# Changes to a nanobody designed against a stage 0 sporulation protein A homolog

The target was the stage 0 sporulation protein A homolog from *Candidatus* Ornithomonoglobus.

Target sequence: MRFIIVDDDKFFREEVASLIRSVPGCGGAEAELHGFDDFAAVNIADDDVFFLDIADGSDENAGIQLACRIRRLSEKAHIVFVTSYTDKLRDALAGMIRPSEFLIKPLRGVEREKLFAFLRLLSASQIKKIHLKSGTKHFDVVMSDILYLHRDGRKTSVYTKNSFFQVSQSLSGIVEMLDDNFLIIDKGTAVNIKHAKAYDPAHRLIYLENGSSIYCSRDKARAYRNILNGLGVV

Starting nanobody, numbered sequentially: EVQLVESGGGQVETGGSLRLSCQASGSTISTYRVAWFRQRPGKEREFVATISSDGSSITYGSSVKGRFTISRDNAKSTVYLQMNSLKPEDTAVYYCYAVDGIRDSWGQGTQVTVSS

A model of the two together, with the target as the first chain:
């Protein structure tokens, strides 16, 4: 999945890219930033996500024309309009282009929340797998099924909701394959924060949805303070 | 936090119709983007449809486009999935998902079975 931002305002393109990267699960995403003159709609993938301006000053049709071209190449690609104009064109564009979201500048307050809701839905729609090895066996694990990982000598234990298994890859090697929902909470443990229900700051314990509790080192509790404070309290 | 309860599932013959409902409680649904997902037997959970908080932006999965319609009634805190021209491949547990800028919530799911 790649994010393509097309807007003639260079600073606004960077603002959108920054907002995208701020959403959990989108932090590693590369955004392509373009003005309308330097983007050609070729090689469109069905999982591409376009952020297009309409009625951006002098060329009211450029964003709509680009959206039409994208739709000729892919019915599945996401088109998000980000614009300053009123919403009276929204219904017409919905019928013609079927955008995934329609946002009004500036991206603050309600409009920012709409952006974040859409991005979080995209993250929830992705079935991401990682490839793991146990001796000569190879298998794929759905990333969202992983609760936490724990170093067990020379092997790594991967805990899912219903089971665990050991793999020959190192903890750090596996974490590099994972998204930014996985936090290293001490030297031998990484947790999927999506499965954390609550945090006890007095004992530095993260409580997972399966009833497990995982210790967080003092340094990591400080580093992840904002994330941990966003969980339920024990 | 919003709690979601799906209803309207059941058994229907091929070509039939069902209407699923997702009722929200604990908070208003009006600020949430809502989606339907399904999990077919032995398959990964897949996207079915989504509707923006104000209803202005709607997206369908390719396998259901033209047959399913998502809608919302914010006054009743309810989102609907009208399923027409049902096929055996539509047999699945259907899940409602609500998300805003900060929070998300899943329903427990409702079973839809399409017999041949």
């Amino acid at each position: 999945m790649r994010f393509i931002i097309v807007d003639d305002d260079k600073f606004f393109r960077e603002e959108v890219a920054s907002l995208i990267r701020s959403v959990p699960g989108c932090g590693g995403a590369e955004a392509e930033l373009h003005g309308f003159d330097d983007f050609a709609a070729v090689n469109i993938a069905d999982d591409d996500v376009f952020f297009l301006d309409i009625a951006d000053g002098s060329d009211e049709n450029a964003g709509i024309q680009l959206a039409c071209r994208i739709r000729r190449l892919s019915e599945k690609a996401h088109i998000v309009f980000v614009t300053s104009y009123t919403d009276k064109l929204r219904d017409a564009l919905a019928g013609m282009i079927r955008p995934s979201e329609f946002l009004i500048k500036p991206l603050r307050g309600v409009e920012r929340e709409k952006l974040f809701a859409f991005l979080r839905l995209l993250s929830a729609s992705q079935i991401k797998k990682i490839h793991l090895k146990s001796g000569t066996k190879h298998f794929d694990v759905v990333m969202s099924d992983i609760l936490y990982l724990h170093r067990d000598g020379r092997k790594t234990s991967v805990y899912t909701k219903n089971s665990f298994f050991q793999v020959s890859q190192s903890l750090s090697g596996i974490v590099e394959m994972l998204d930014d929902n996985f936090l290293i909470i001490d030297k031998g443990t990484a947790v999927n924060i999506k499965h954390a229900k609550a945090y006890d700051p007095a004992h530095r314990l993260i409580y997972l949805e399966n009833g497990s509790s995982i210790y967080c080192s003092r340094d990591k509790a400080r580093a992840y303070r904002n994330i941990l404070n966003g969980l339920g309290v024990v | 936090e919003v709690q979601l309860v799906e209803s309207g599932g059941g058994q229907v013959e091929t070509g039939g119709s069902l209407r699923l409902s997702c009722q929200a409680s604990g908070s208003t649904i009006s600020t949430y983007r809502v989606a339907w997902f399904r999990q077919r037997p032995g398959k990964e959970r897949e996207f079915v449809a989504t509707i923006s908080s104000d209803g202005s932006s709607i997206t369908y999965g390719s396998s259901v486009k033209g047959r399913f319609t998502i809608s919302r009634d914010n006054a009743k805190s309810t989102v609907y999935l009208q399923m027409n021209s049902l096929k055996p491949e539509d047999t699945a547990v259907y899940y409602c998902y609500a998300v805003d800028g900060i929070r998300d919530s899943w329903g427990q799911g409702t079973q839809v079975t399409v017999s041949s």

All structures and binding outcomes below were predicted computationally, and none was measured.

## p.Ser57Phe

With p.Ser57Phe, the modelled interface improved over the starting nanobody. Ser57, in the binder's CDR2, had only grazed target Pro99, Ser100, Glu101 and Phe102, whereas phenylalanine packed against them. The ring probably covered surface that serine could scarcely reach, outweighing the loss of packing by binder Ala35 on target Leu121 and binder Ser56 on target Arg90. This mutant became the template, the basis for further changes and comparisons.

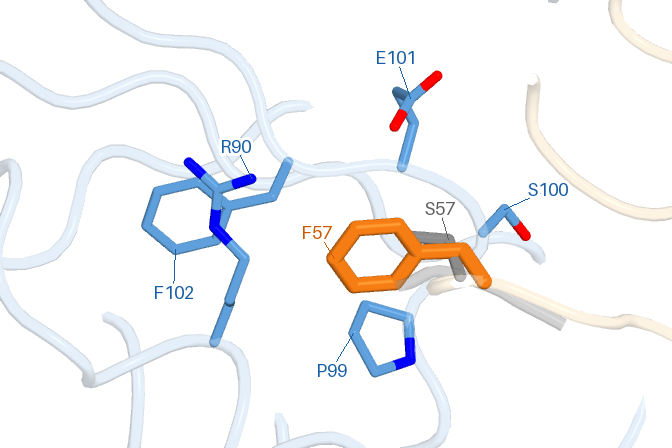
The p.Ser57Phe change, with the old side chain in gray, the new in orange, and target Arg90 and Pro99 to Phe102 in blue. The close-ups each come from a single predicted structure, whose polar contacts are dashed; only those that persist from model to model count as bonds in the text.

## p.Thr50Ser

The p.Thr50Ser change left the modelled interface essentially unaltered. Thr50 in CDR2 had rested against target Leu121, which serine, a methyl group smaller, hardly reached. Binder Ala35 regained its packing on that leucine, perhaps compensating. The template kept threonine.

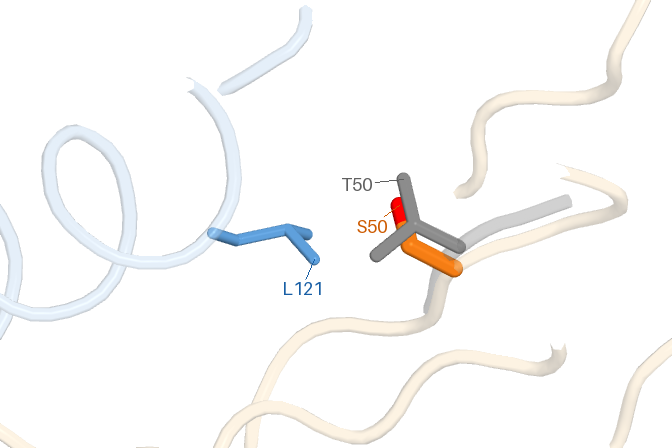
The p.Thr50Ser change beside target Leu121.

## p.Phe57Tyr + p.Asp100Glu + p.Ile102Leu

Combining p.Phe57Tyr + p.Asp100Glu + p.Ile102Leu improved the modelled interface. Binder Tyr57 kept the phenylalanine's contacts and also reached target Leu93. In CDR3, positions 100 and 102 gave up their backbone hydrogen bonds to target Arg120. Binder Glu100 merely brushed target Glu113, but Leu102 settled against target Val23, Pro24, Phe116 and Arg120, a largely nonpolar patch suited to leucine.

Elsewhere, binder Gly101 gained a backbone-to-backbone hydrogen bond with target Ala117, and binder Asp104 lost a salt bridge to target Lys194. The added packing plausibly helped, although no single change could be credited. All three were carried into the new template.

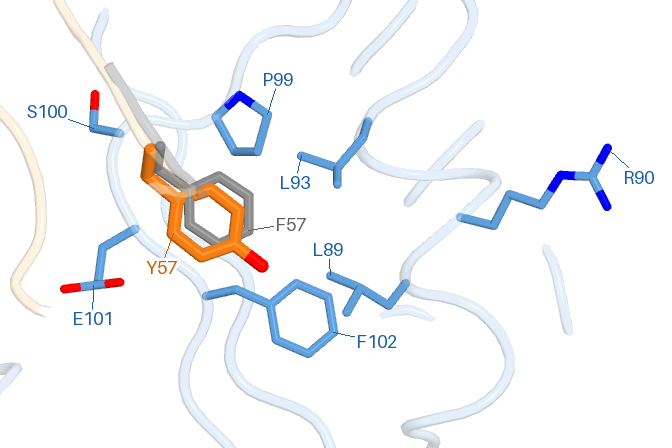
The p.Phe57Tyr change among target Leu89, Arg90, Leu93 and Pro99 to Phe102.

## p.Arg33Ser + p.Tyr57Pro + p.Val99Phe

The modelled interface deteriorated sharply with p.Arg33Ser + p.Tyr57Pro + p.Val99Phe, and the nanobody could not be placed reliably. In the template, CDR1 Arg33 formed a salt bridge with target Glu101, hydrogen-bonded to the target Ser100 backbone and packed against target Ala117, Phe118 and Leu121. Serine lacked that reach and charge, proline removed the aromatic ring at binder position 57, and phenylalanine added bulk where CDR3 Val99 met target Ala117 and Arg120. Any of these could have been responsible.

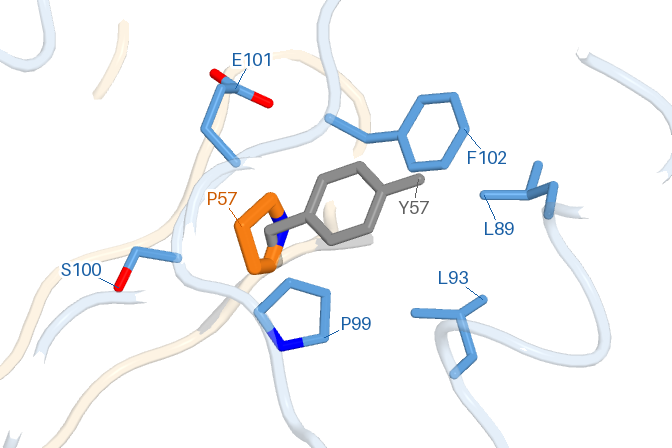
The p.Tyr57Pro change laid onto the template's pose, near target Leu93 and Pro99 to Phe102.

## p.Arg33Asn + p.Leu102Asp + p.Arg103Ile

In the p.Arg33Asn + p.Leu102Asp + p.Arg103Ile mutant, the modelled interface deteriorated severely, leaving no dependable pose. Neutral asparagine could not replace the salt bridge to target Glu101, and aspartate put a charge where binder Leu102 had made nonpolar contacts. CDR3 Arg103 had no stable target partner, making the other two changes likelier causes.

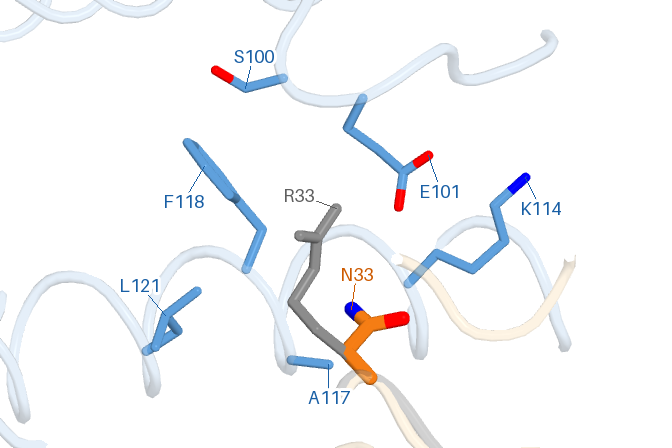
The p.Arg33Asn change on the template's pose, with target Ser100, Glu101, Ala117, Phe118 and Leu121.

## p.Arg33Lys + p.Leu102Phe + p.Arg103Phe

A large deterioration of the modelled interface followed p.Arg33Lys + p.Leu102Phe + p.Arg103Phe. Placement was uncertain even though binder position 33 stayed positive and 102 stayed hydrophobic. Lysine may not have reproduced arginine's hydrogen-bond geometry, or the new rings may have crowded CDR3, but these effects were not separated.

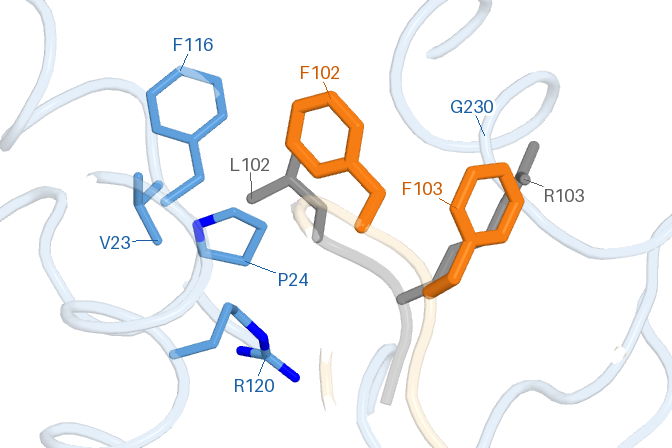
The p.Leu102Phe + p.Arg103Phe changes on the template's pose, with target Val23, Pro24, Phe116 and Arg120.

## p.Gly101Tyr

With p.Gly101Tyr, the modelled interface deteriorated greatly. The new CDR3 ring lay against target Glu113 and Phe116, but the backbone hydrogen bond to target Ala117 disappeared, and binder Leu102 lost its packing on target Val23. Accommodating a side chain probably shifted the loop, at a cost the new contacts did not repay.

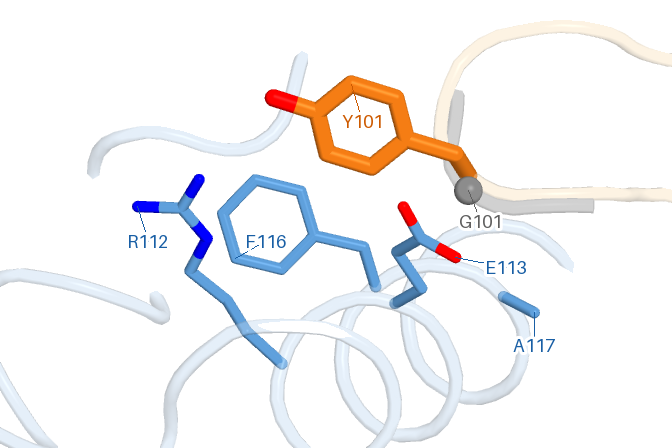
The p.Gly101Tyr change beside target Arg112, Glu113, Phe116 and Ala117.

## p.Tyr57Trp + p.Tyr97Ser + p.Glu100Arg

The modelled interface of the p.Tyr57Trp + p.Tyr97Ser + p.Glu100Arg mutant deteriorated steeply, and no trustworthy arrangement emerged. Serine removed the CDR3 ring that had covered target Leu121 and Ala124, while tryptophan may have been too large for binder position 57. The charge reversal at binder position 100 affected a residue with little target contact. Their individual contributions remained unknown.

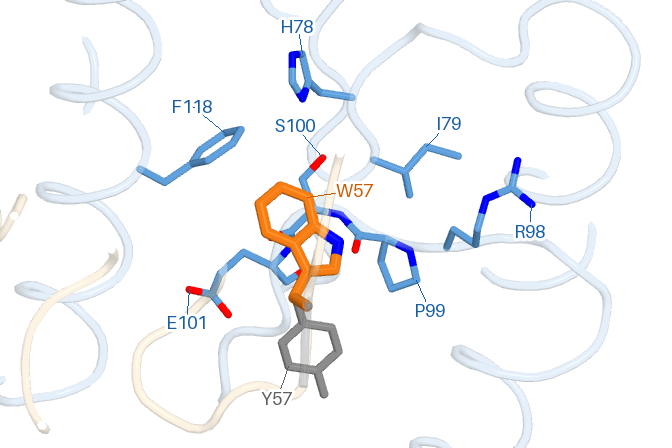
The p.Tyr57Trp change on the template's pose, near target His78, Ile79, Arg98 to Glu101 and Phe118.

## p.Ala35Val + p.Ser56Trp + p.Glu100Arg

After p.Ala35Val + p.Ser56Trp + p.Glu100Arg, the modelled interface deteriorated drastically, with no reliable pose. The template's contacts did not explain this: binder Ala35 and Glu100 only skimmed target Leu121 and Glu113, respectively, and CDR2 Ser56 had no consistent partner. All three side chains grew, so crowding was one possibility.

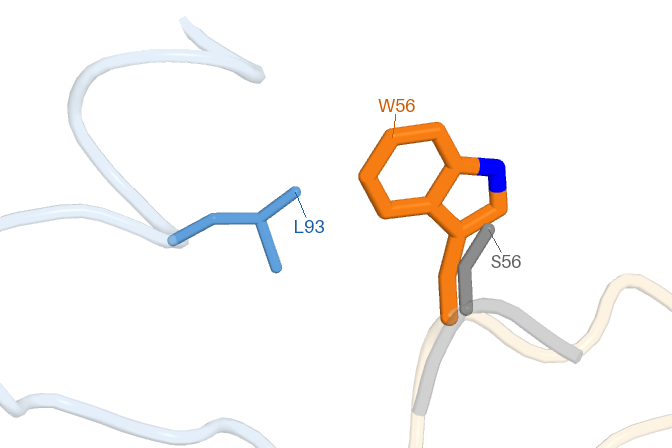
The p.Ser56Trp change on the template's pose, beside target Leu93.

## p.Tyr57Glu

On its own, p.Tyr57Glu made the modelled interface deteriorate severely, leaving the nanobody's position unresolved. Glutamate removed the ring that had spanned target Leu93 and Pro99 to Phe102. It would also have brought a negative charge near target Glu101, probably adding repulsion to the lost packing.

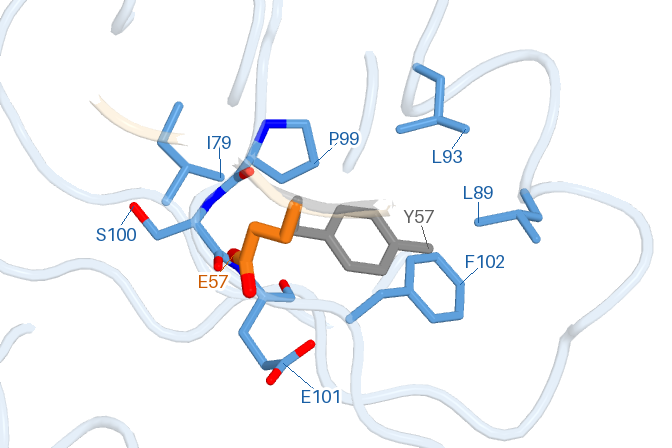
The p.Tyr57Glu change on the template's pose, among target Ile79, Leu89, Leu93 and Pro99 to Phe102.

## p.Gly101Asp

The modelled interface deteriorated sharply with p.Gly101Asp, and no convincing pose was found. Glycine's small size and flexibility had presumably let the CDR3 backbone approach target Ala117. Aspartate may have hindered that approach, and its charge may have been repelled by target Glu113.

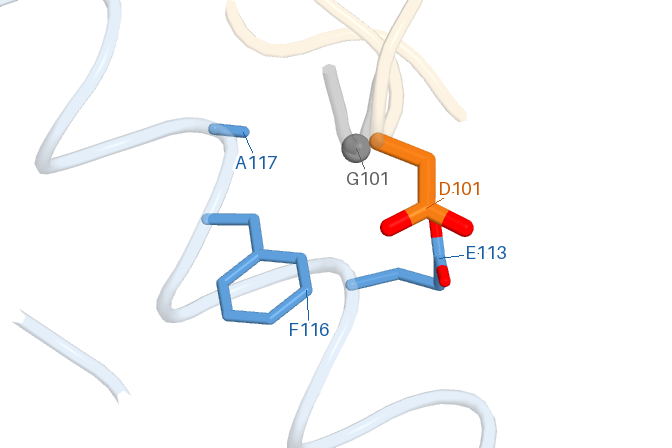
The p.Gly101Asp change on the template's pose, with target Glu113, Phe116 and Ala117.

## p.Thr50Ile + p.Tyr57Asn + p.Thr59Tyr

Together, p.Thr50Ile + p.Tyr57Asn + p.Thr59Tyr caused a major deterioration of the modelled interface, and this CDR2 mutant could not be positioned with confidence. Asparagine removed the aromatic packing at binder position 57, isoleucine added bulk beside target Leu121, and tyrosine replaced a threonine that lightly touched target His78 and Ser100. Lost packing, crowding or both could have contributed.

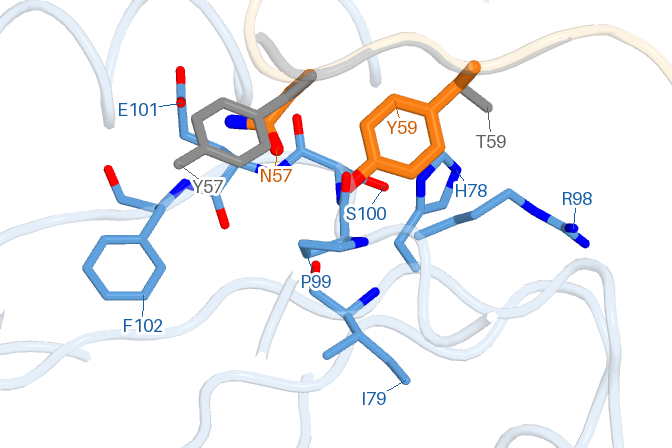
The p.Tyr57Asn + p.Thr59Tyr changes on the template's pose, near target His78, Ile79 and Arg98 to Phe102.

## p.Leu102Asp

Tested alone, p.Leu102Asp was enough for the modelled interface to deteriorate greatly, with no credible placement. Leucine had fitted against target Val23, Pro24, Phe116 and Arg120. Although aspartate might in principle pair with that arginine, stripping water from a carboxylate in such nonpolar surroundings was probably too costly.

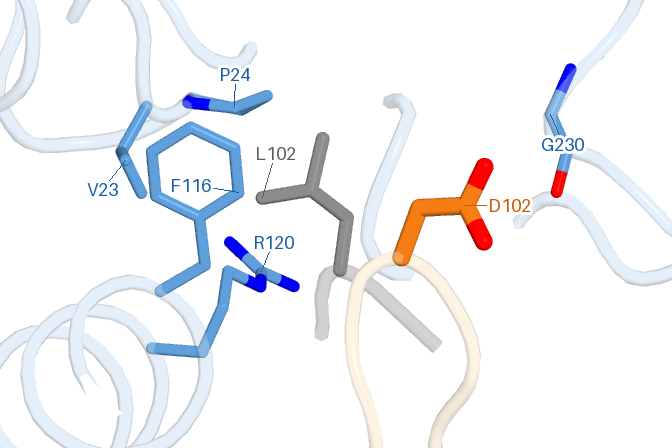
The p.Leu102Asp change on the template's pose, facing target Val23, Pro24, Phe116 and Arg120.

## p.Thr50Trp

In the p.Thr50Trp mutant, the modelled interface deteriorated drastically and the pose became uncertain. Threonine already touched target Leu121, and the smaller serine had been tolerated earlier, suggesting that this site had too little room for an indole ring.

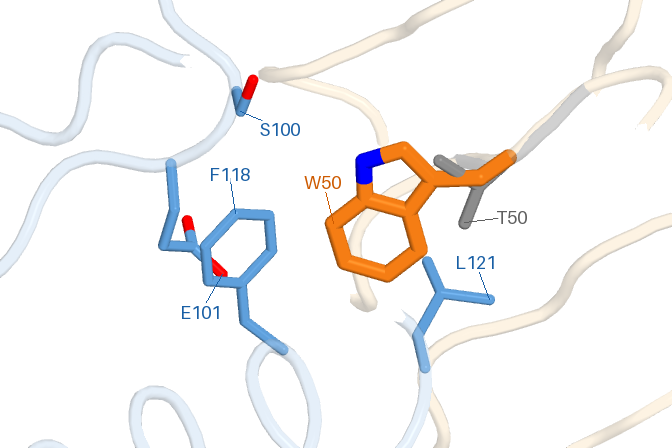
The p.Thr50Trp change on the template's pose, with target Ser100, Glu101, Phe118 and Leu121.

## p.Tyr97Asn

A severe deterioration of the modelled interface accompanied p.Tyr97Asn, which yielded no dependable complex. Binder Tyr97 had lain against Leu121 and Ala124 on a target helix. Short, polar asparagine was probably unable to cover that hydrophobic face, in keeping with the earlier mutant containing serine here.

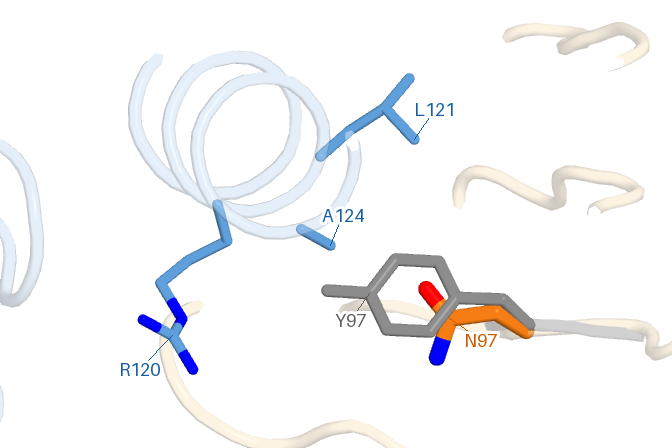
The p.Tyr97Asn change on the template's pose, beside target Arg120, Leu121 and Ala124.

## p.Ala35Phe

With p.Ala35Phe, the modelled interface deteriorated steeply, and the nanobody had no well-defined placement. Ala35 in CDR1 had made only glancing contact with target Leu121. That did not necessarily mean free space: binder Arg33, Phe37, Thr50 and Tyr97 surrounded the same leucine and probably left no room for another ring.

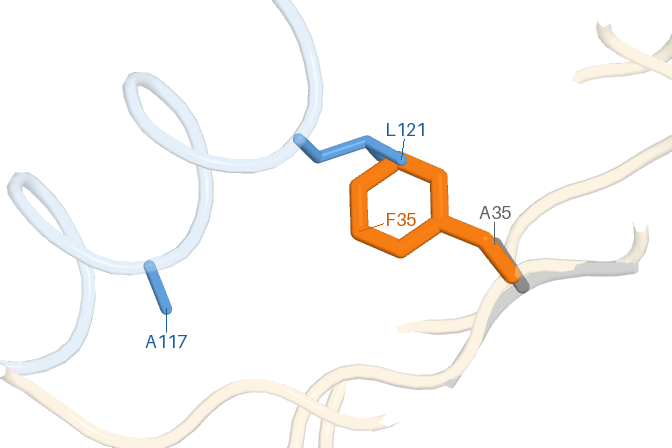
The p.Ala35Phe change on the template's pose, near target Ala117 and Leu121.

## p.Gly101Phe

The modelled interface deteriorated with p.Gly101Phe, though less than with tyrosine or aspartate there. Phenylalanine packed against target Arg112, Glu113 and Phe116 and preserved the backbone hydrogen bond to target Ala117, which may have limited the damage. Binder Leu102 again lost its packing on target Val23, suggesting that the ring displaced its neighbor.

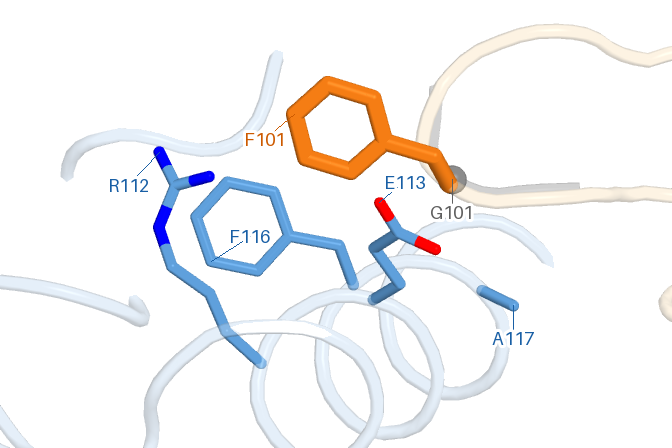
The p.Gly101Phe change beside target Arg112, Glu113, Phe116 and Ala117.

## p.Ser57Tyr + p.Asp100Glu + p.Ile102Leu

The best design overall was the third mutant, which remained the template and differed from the start by p.Ser57Tyr + p.Asp100Glu + p.Ile102Leu. Its modelled interface improved on the starting nanobody's and was predicted with confidence.

Final sequence: EVQLVESGGGQVETGGSLRLSCQASGSTISTYRVAWFRQRPGKEREFVATISSDGSYITYGSSVKGRFTISRDNAKSTVYLQMNSLKPEDTAVYYCYAVEGLRDSWGQGTQVTVSS

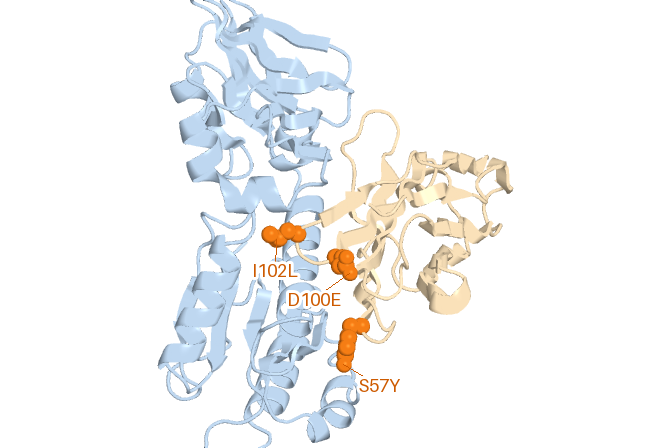
The final complex, with the target in pale blue, the binder in pale orange and the side chains differing from the start as orange spheres.

The predictions favored a binder that enclosed target Leu121 with Arg33, Thr50, Tyr97 and framework Phe37 and Phe47. They preferred an aromatic ring (tyrosine or phenylalanine) at binder position 57, tyrosine at 97, glycine at 101 for the backbone bond to target Ala117, and an aliphatic side chain such as leucine at 102. Binder Arg33, Glu44 and Asp104 supplied salt bridges to target Glu101, Lys129 and Arg120, respectively, although Arg33 was changed only in combinations and the other two were never varied.

On the binder, the predictions disfavored acidic residues at 57, 101 and 102, a short polar residue at 97, and large rings at 35, 50 and 101. Added bulk appeared useful where a side chain fell short of open target surface, as Ser57 did, and harmful where a small residue let the two proteins sit close together.